Minibinder variants against a Bacteroidota PAS domain S-box-containing protein

The target is a PAS domain S-box-containing protein from Bacteroidota.

Target sequence: MYFNLSPKSSTDTFSNLGLIHPLMIGNEFATPPIQLSEESQSDYEIICKYALKQKWTQWIDFKSYLKENTNTVVITDTRQIIRFASAGFERMTGYSTDFARGKSPKILQGKDTEPEVRANIREAIQKRQMIDAVLTNYRKNGEPYLCKVTIYPMFNKTEKLVNFLALESEVSE

Starting minibinder sequence: PLLFPKDPDDRYMYRVFPNMSDRDFDRLLALQKRRDPDFFKRYADDFDDEEEEGDPAILSDAELEEISSAVLRILRGGRR

Modelled complex:
């Protein structure tokens, strides 16, 4: 039985969490994890620590998602205020992640953003339901783009809503 | 609902965090506060402030072995 608590590198997420590394514990973890860029690995580690502190009871395939450098993870509070945005956010929107922190995602909307899609998103948020949508957003420079967004309500161990988690990417028409 | 994650790191997170006892979860959190204080300073406003339990935890080798055994038990149980 082997337990390694010392970080061997900045990419060893589980040693940094004080957990047994998955490659050391059995056949179902025999495949090596996806290697992310330094930037995306840093984002992944922040997401893991955020989830630990918030005691999330749900998880998704973040590494496959973050492998694409324009794919974006956003964490909001329950009032839809941005608390974390991965590095892809700036590449997609033109807004820095520091600027976006503390802002509503409404800063991305504009005159041609589809009112019906906005209403569907608002309804899903109010009902604490997952939603998958495509809407017209606007970069900082005013250029429109199509954004595919998937929003998950995130609950803790007492079933309390604690965050919304959004997966965002630019798509072609 | 959520799909079973394909990447082994995400599968580990998917299986471990929801099934970890509150005691072991809080011990890992205290350890992380010691190891990465910059994260907890940067995101402090996002979290509740009720935790003023003194210095961050230092876990003994025996306590770390207890956590490792609990993780193995979760993974062997085949849940999620």
């Amino acid at each position: 039985m082997y337990f390694n608590l010392s970080p061997k590198s900045s990419t060893d997420t589980f040693s940094n969490l004080g957990l047994i590394h998955p490659l050391m514990i059995g056949n179902e973890f025999a495949t090596p994890p996806i290697q992310l860029s330094e930037e995306s690995q840093s984002d992944y580690e922040i997401i893991c620590k955020y989830a630990l502190k918030q005691k999330w009871t749900q998880w998704i395939d973040f590494k496959s998602y973050l492998k694409e450098n324009t794919n974006t993870v956003v964490i909001t509070d329950t009032r839809q205020i941005i608390r974390f945005a991965s590095a892809g956010f700036e590449r997609m929107t033109g807004y820095s992640t520091d600027f976006a922190r503390g802002k509503s995602p409404k800063i991305l909307q504009g005159k041609d953003t589809e009112p019906e899609v906005r209403a569907n998103i608002r309804e899903a948020i109010q009902k604490r339901q997952m939603i998958d949508a495509v809407l017209t957003n606007y970069r900082k420079n005013g250029e429109p783009y199509l954004c595919k967004v998937t929003i998950y309500p995130m609950f803790n161990k007492t079933e309390k809503l604690v965050n919304f988690l959004a997966l965002e990417s630019e798509v072609s028409e | 609902p959520l799909l079973f994650p394909k990447d082994p790191d995400d599968r580990y997170m998917y299986r471990v965090f929801p099934n970890m006892s509150d005691r072991d979860f809080d011990r890992l959190l205290a350890l992380q506060k010691r190891r990465d204080p910059d994260f907890f300073k940067r995101y402090a406003d996002d979290f509740d402030d009720e935790e003023e339990e003194g210095d961050p935890a230092i876990l003994s080798d025996a306590e770390l072995e207890e956590i490792s055994s609990a993780v193995l038990r979760i993974l062997r149980g085949g849940r999620r």

All structures are predicted, and every binding outcome is inferred from them rather than measured.

1. The F47L variant shows far poorer predicted binding than the start, which remains the working design. In binder helix 3, Phe47 rests against the target's Tyr50, Lys53 and Gln54. The leucine variant cannot be placed reliably, so its contacts are unknown, but the loss suggests that this patch needs a broad aromatic ring.

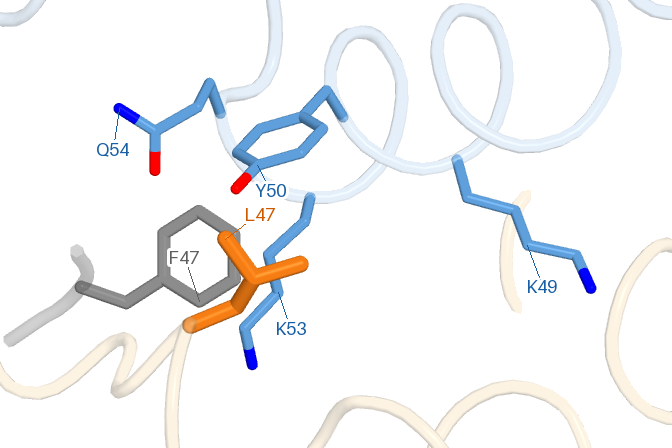
F47L beside target Lys49, Tyr50, Lys53 and Gln54, with the old side chain gray, the new one orange and target residues blue. These views use one predicted model apiece and draw its polar contacts as dashes; the text counts only contacts that most of the models share.

2. For P18K/L72F, predicted binding is greatly improved relative to the working design, and both mutations are carried forward. In helix 1, Pro18 lies against target Thr57, whereas Lys18 only grazes target Thr57 and Lys157. In helix 4, Phe72 loses the leucine's contact with target Ile20. The binder shifts, bringing its Phe40 onto target Lys49, but neither mutation's own contacts explain the gain.

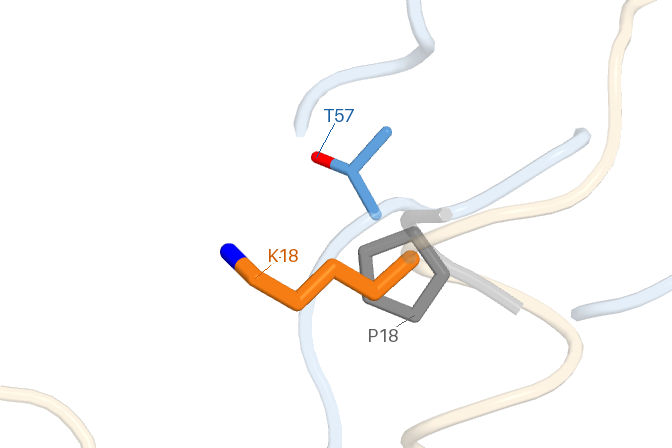
P18K beside target Thr57.

3. With L2T/E63H in place, the binder is expected to bind about the same, and the pair is set aside. Loop residue 2 trades target Gln58 and Tyr152 for a glancing contact with Trp59, while residue 63 in helix 4 leaves target Phe14. The lost contacts appear dispensable.

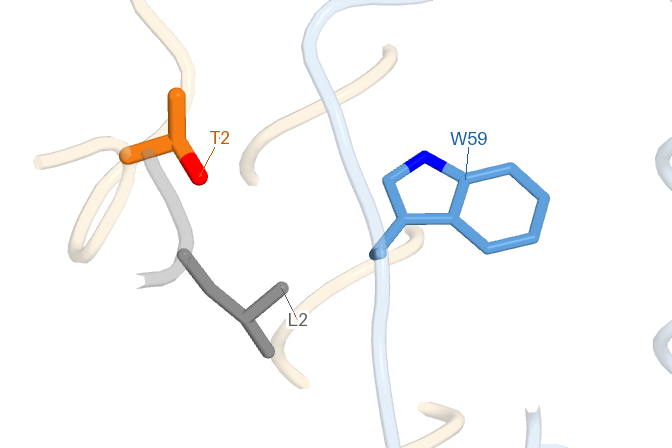
L2T beside target Trp59, with the old binder overlaid on the new pose.

4. The D10Q/E63N variant shows poorer predicted binding and is dropped. Asp10 in helix 1 hydrogen-bonds to the target's Tyr44 and Trp59 and the backbone of Phe62 and Lys63. Of these bonds, the longer, neutral glutamine keeps only that to Tyr44. This may explain the decline, although Asn63 also loses contact with target Phe14.

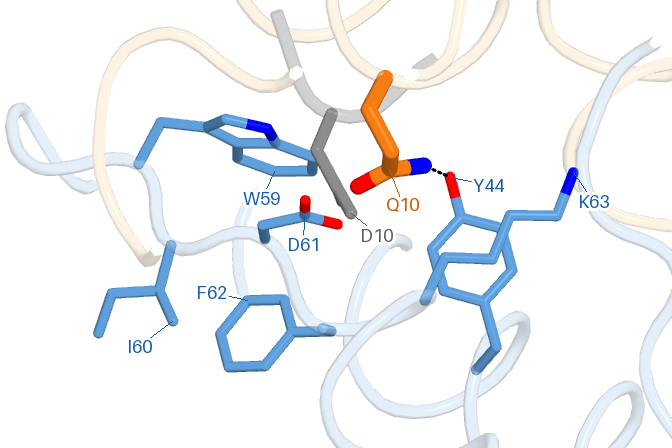
D10Q among target Tyr44, Trp59, Ile60, Asp61, Phe62 and Lys63.

5. For F25I/S69E, predicted binding is improved, and both mutations enter the working design. In helix 2, Ile25 keeps the phenylalanine's contacts with target Leu52 and Lys55 but releases Lys157, which forms a salt bridge with binder Asp55. The smaller side chain may make room for this pairing. Glu69 in helix 4 has no lasting target contact, yet a contribution from it cannot be excluded.

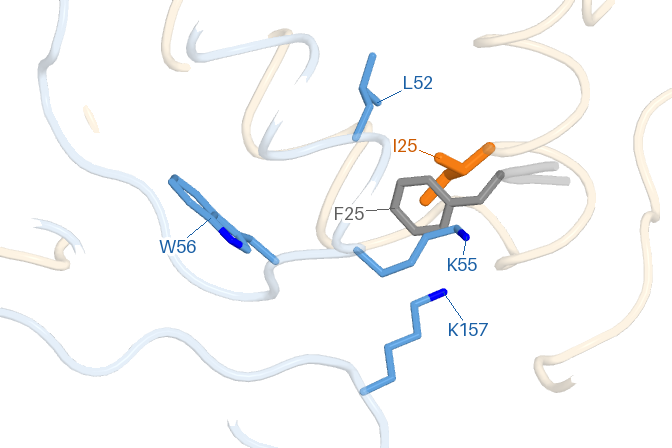
F25I beside target Leu52, Lys55, Trp56 and Lys157.

6. With D7S/D46F in place, modelled binding is about the same, and neither mutation is kept. Loop residue Ser7 hydrogen-bonds to target Asp61 but loses the aspartate's bond to the target's Ile34 backbone. In helix 3, Phe46 gives up a hydrogen bond to target Tyr50 and a salt bridge to Arg83, instead lying across both residues and Ile46, Phe84 and Arg101. Gains and losses may cancel in this round.

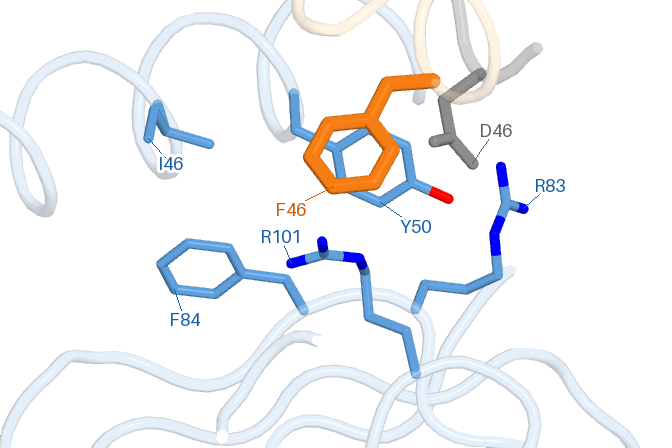
D46F among target Ile46, Tyr50, Arg83, Phe84 and Arg101.

7. The L2P/Y43D variant shows poorer computed binding and is dropped. Pro2 loses the leucine's contacts with target Ile60 and Tyr152. In helix 3, Tyr43 leans on target Ile46 and Arg101, whereas Asp43 only brushes Ile46. A short carboxylate probably suits that nonpolar neighbour poorly, though the proline may share responsibility.

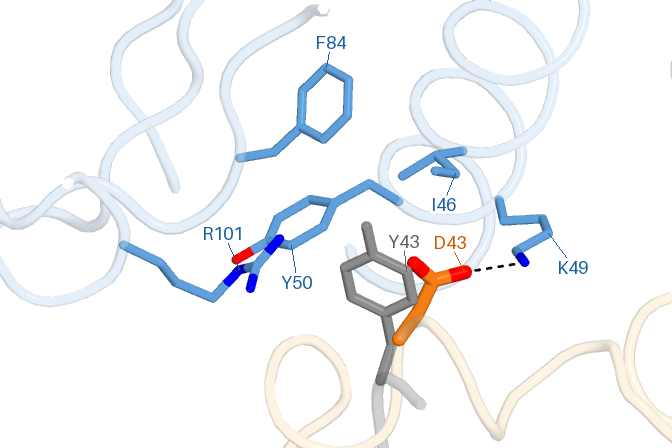
Y43D near target Ile46, Lys49, Tyr50, Phe84 and Arg101.

8. For D7A/F39Y, predicted binding is greatly weakened relative to the working design, which stands. Asp7 contacts the target's Pro33, Ile34, Asp61 and Lys63, but in the shifted complex Ala7 merely skims Gln41 and Glu45. In helix 3, Tyr39 keeps target Lys49 and loses Ile46. Either the missing polar side chain or the added hydroxyl could displace the binder.

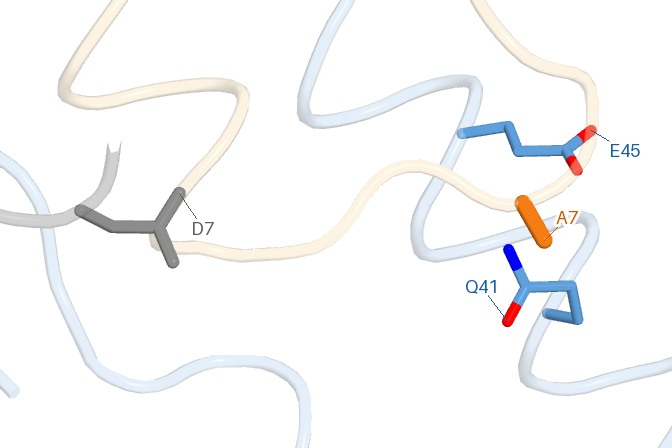
D7A near target Gln41 and Glu45, with the old binder overlaid on the new pose.

9. With D10F/D36Q in place, the binder is predicted to bind about equally well, and the pair is not retained. The binder moves, and Phe10 replaces the aspartate's hydrogen bonds with packing against target Phe3, Trp59 and Asp61. Loop residue Gln36 hydrogen-bonds to target Glu45 and Lys49, where Asp36 faces a like charge and forms a salt bridge, respectively. Aromatic packing or reduced repulsion may offset the lost bonds.

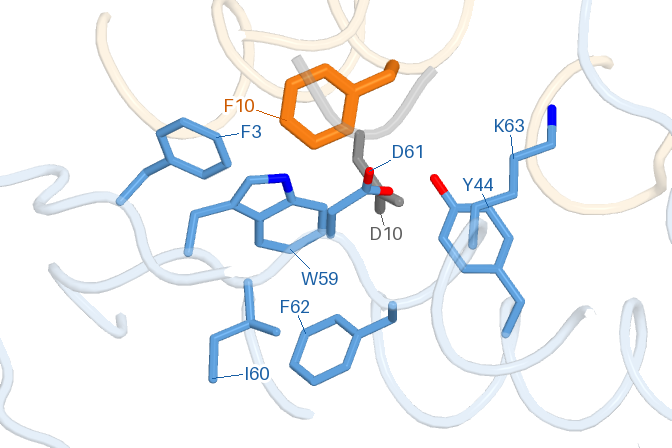
D10F among target Phe3, Tyr44, Trp59, Ile60, Asp61, Phe62 and Lys63.

10. The D9M/S21Y variant shows poorer predicted binding and is discarded. In helix 1, Met9 touches target Ile25 and Pro33 but cannot keep the aspartate's salt bridge to Lys63. Loop residue 21 exchanges a marginal contact with target Lys157 for one with Leu17. The lost bridge is a plausible cause, although binder Asp7 takes over that pairing and the mutations are not separated.

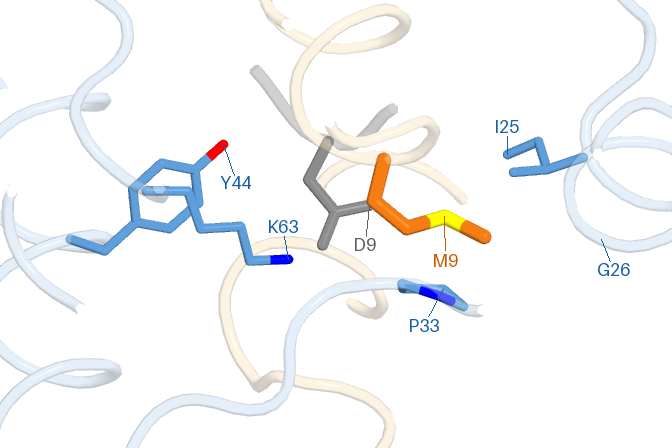
D9M near target Ile25, Gly26, Pro33, Tyr44 and Lys63.

11. For D22S, predicted binding is essentially unchanged, and the working design stands. In helix 2, Asp22 scarcely reaches target Lys55 and Lys157, whereas serine hydrogen-bonds to Lys55. Binder Asp55 meanwhile loses its salt bridge to target Lys157, perhaps cancelling any benefit.

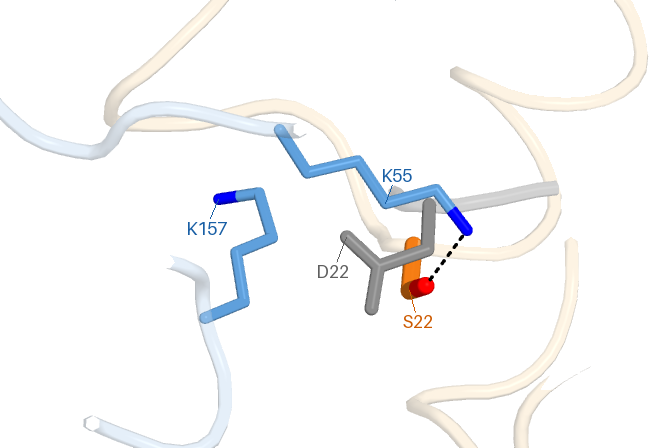
D22S beside target Lys55 and Lys157.

12. With D46L in place, the binder is expected to bind better, and this mutation joins the working design. Leucine gives up the aspartate's hydrogen bond to target Tyr50 and salt bridge to Arg83 and nestles against both residues. Farther away, binder Asp10 gains hydrogen bonds to target Ser64. Covering the tyrosine ring and the arginine's aliphatic stem appears more useful than polar pairing. In round 6, phenylalanine may fit less well, or D7S may mask its benefit.

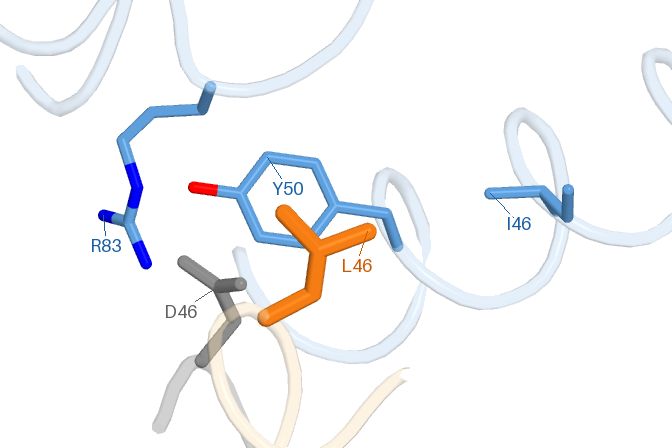
D46L beside target Ile46, Tyr50 and Arg83.

13. The L3P/E63R variant shows roughly unchanged predicted binding and is set aside. Loop residue 3 loses a faint contact with target Trp59, and binder residue 63 grazes target Leu19 instead of Leu17. Both positions seem peripheral.

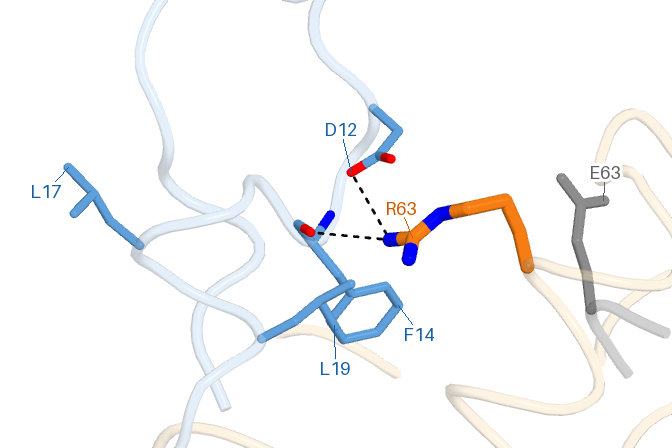
E63R near target Asp12, Phe14, Leu17 and Leu19.

14. For P1V/R76V, computed binding is about level with the working design, and neither mutation is adopted. Neither proline nor valine at the binder's N-terminus engages the target consistently. In helix 4, Val76 stays, like the arginine, at the fringe of target Gln41 and Glu45, so the charge seems to add little.

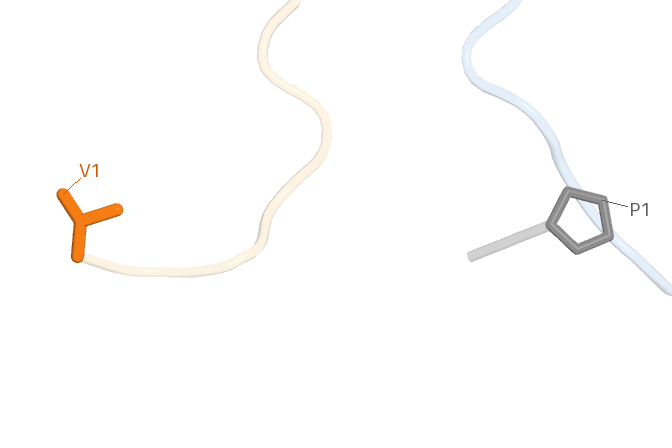
P1V with the old binder overlaid on the new pose and no target residue close enough to draw.

15. With R23A in place, modelled binding is about the same, and the arginine stays. Alanine removes a positive charge in helix 2 near target Lys55 and makes no stable contact of its own. The relieved repulsion is presumably weak.

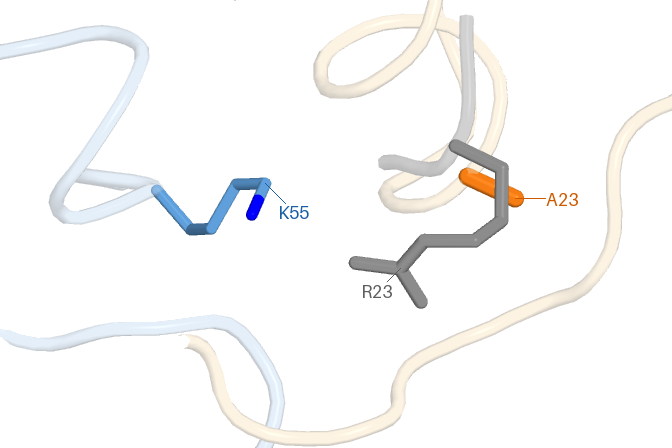
R23A beside target Lys55.

16. The P5A/Y43D variant shows far poorer predicted binding and is dropped. Ala5 loses the loop proline's light contacts with target Trp59 and Asp61, and binder Met13 also leaves Trp59. Asp43 still meets target Ile46, placing a charge against a nonpolar side chain. The parallel with round 7 implicates Y43D, although a more flexible loop may also contribute.

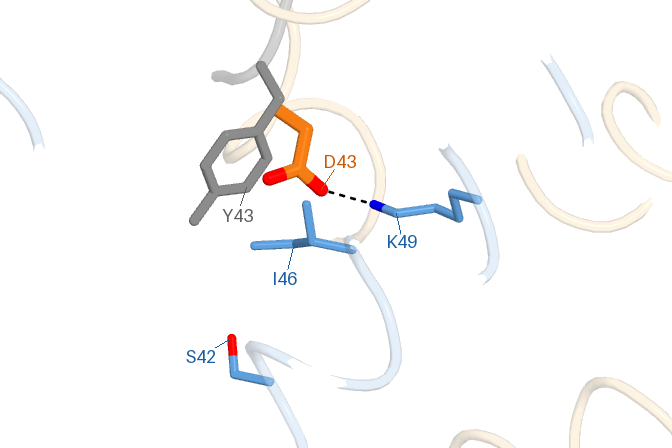
Y43D near target Ser42, Ile46 and Lys49.

The best design overall is that of round 12, which carries P18K/F25I/D46L/S69E/L72F and is predicted to bind far better than the start.

Final sequence: PLLFPKDPDDRYMYRVFKNMSDRDIDRLLALQKRRDPDFFKRYADLFDDEEEEGDPAILSDAELEEISEAVFRILRGGRR

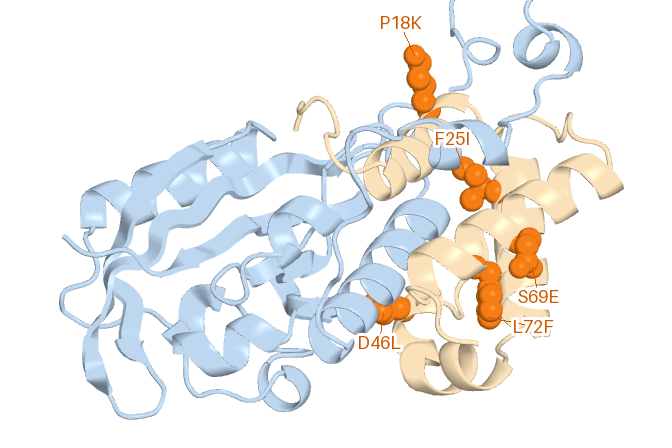
The final complex, with the target pale blue, the binder pale orange and side chains that differ from the start as orange spheres.

The predictions favor a binder that covers the target helix bearing Ile46, Lys49, Tyr50, Leu52 and Lys53 with nonpolar side chains. Single mutations give the clearest evidence, supporting phenylalanine over leucine at binder position 47 and leucine over aspartate at 46. The binder's aromatic Phe17, Phe39 and Tyr43 and aliphatic Ile25 and Leu29 extend this surface. P18K/L72F and F25I/S69E are favored only as pairs.

A second, more polar site favors hydrogen-bonding or acidic side chains at binder positions 7, 9 and 10, facing the target's Ile34 backbone, Tyr44, Lys63 and Ser64, although phenylalanine at 10 is tolerated alongside D36Q. Nearby, binder Met13 and Tyr14 cover target Trp59, while binder Asp26 and Asp55 pair with target Lys55 and Lys157.

Binder positions 1, 3, 22, 23 and 76 tolerate the mutations tried without predicted gain. The models argue against removing the ring at 47 and, less firmly because the mutations come in pairs, against aspartate at 43, alanine at 7, methionine at 9 and glutamine at 10.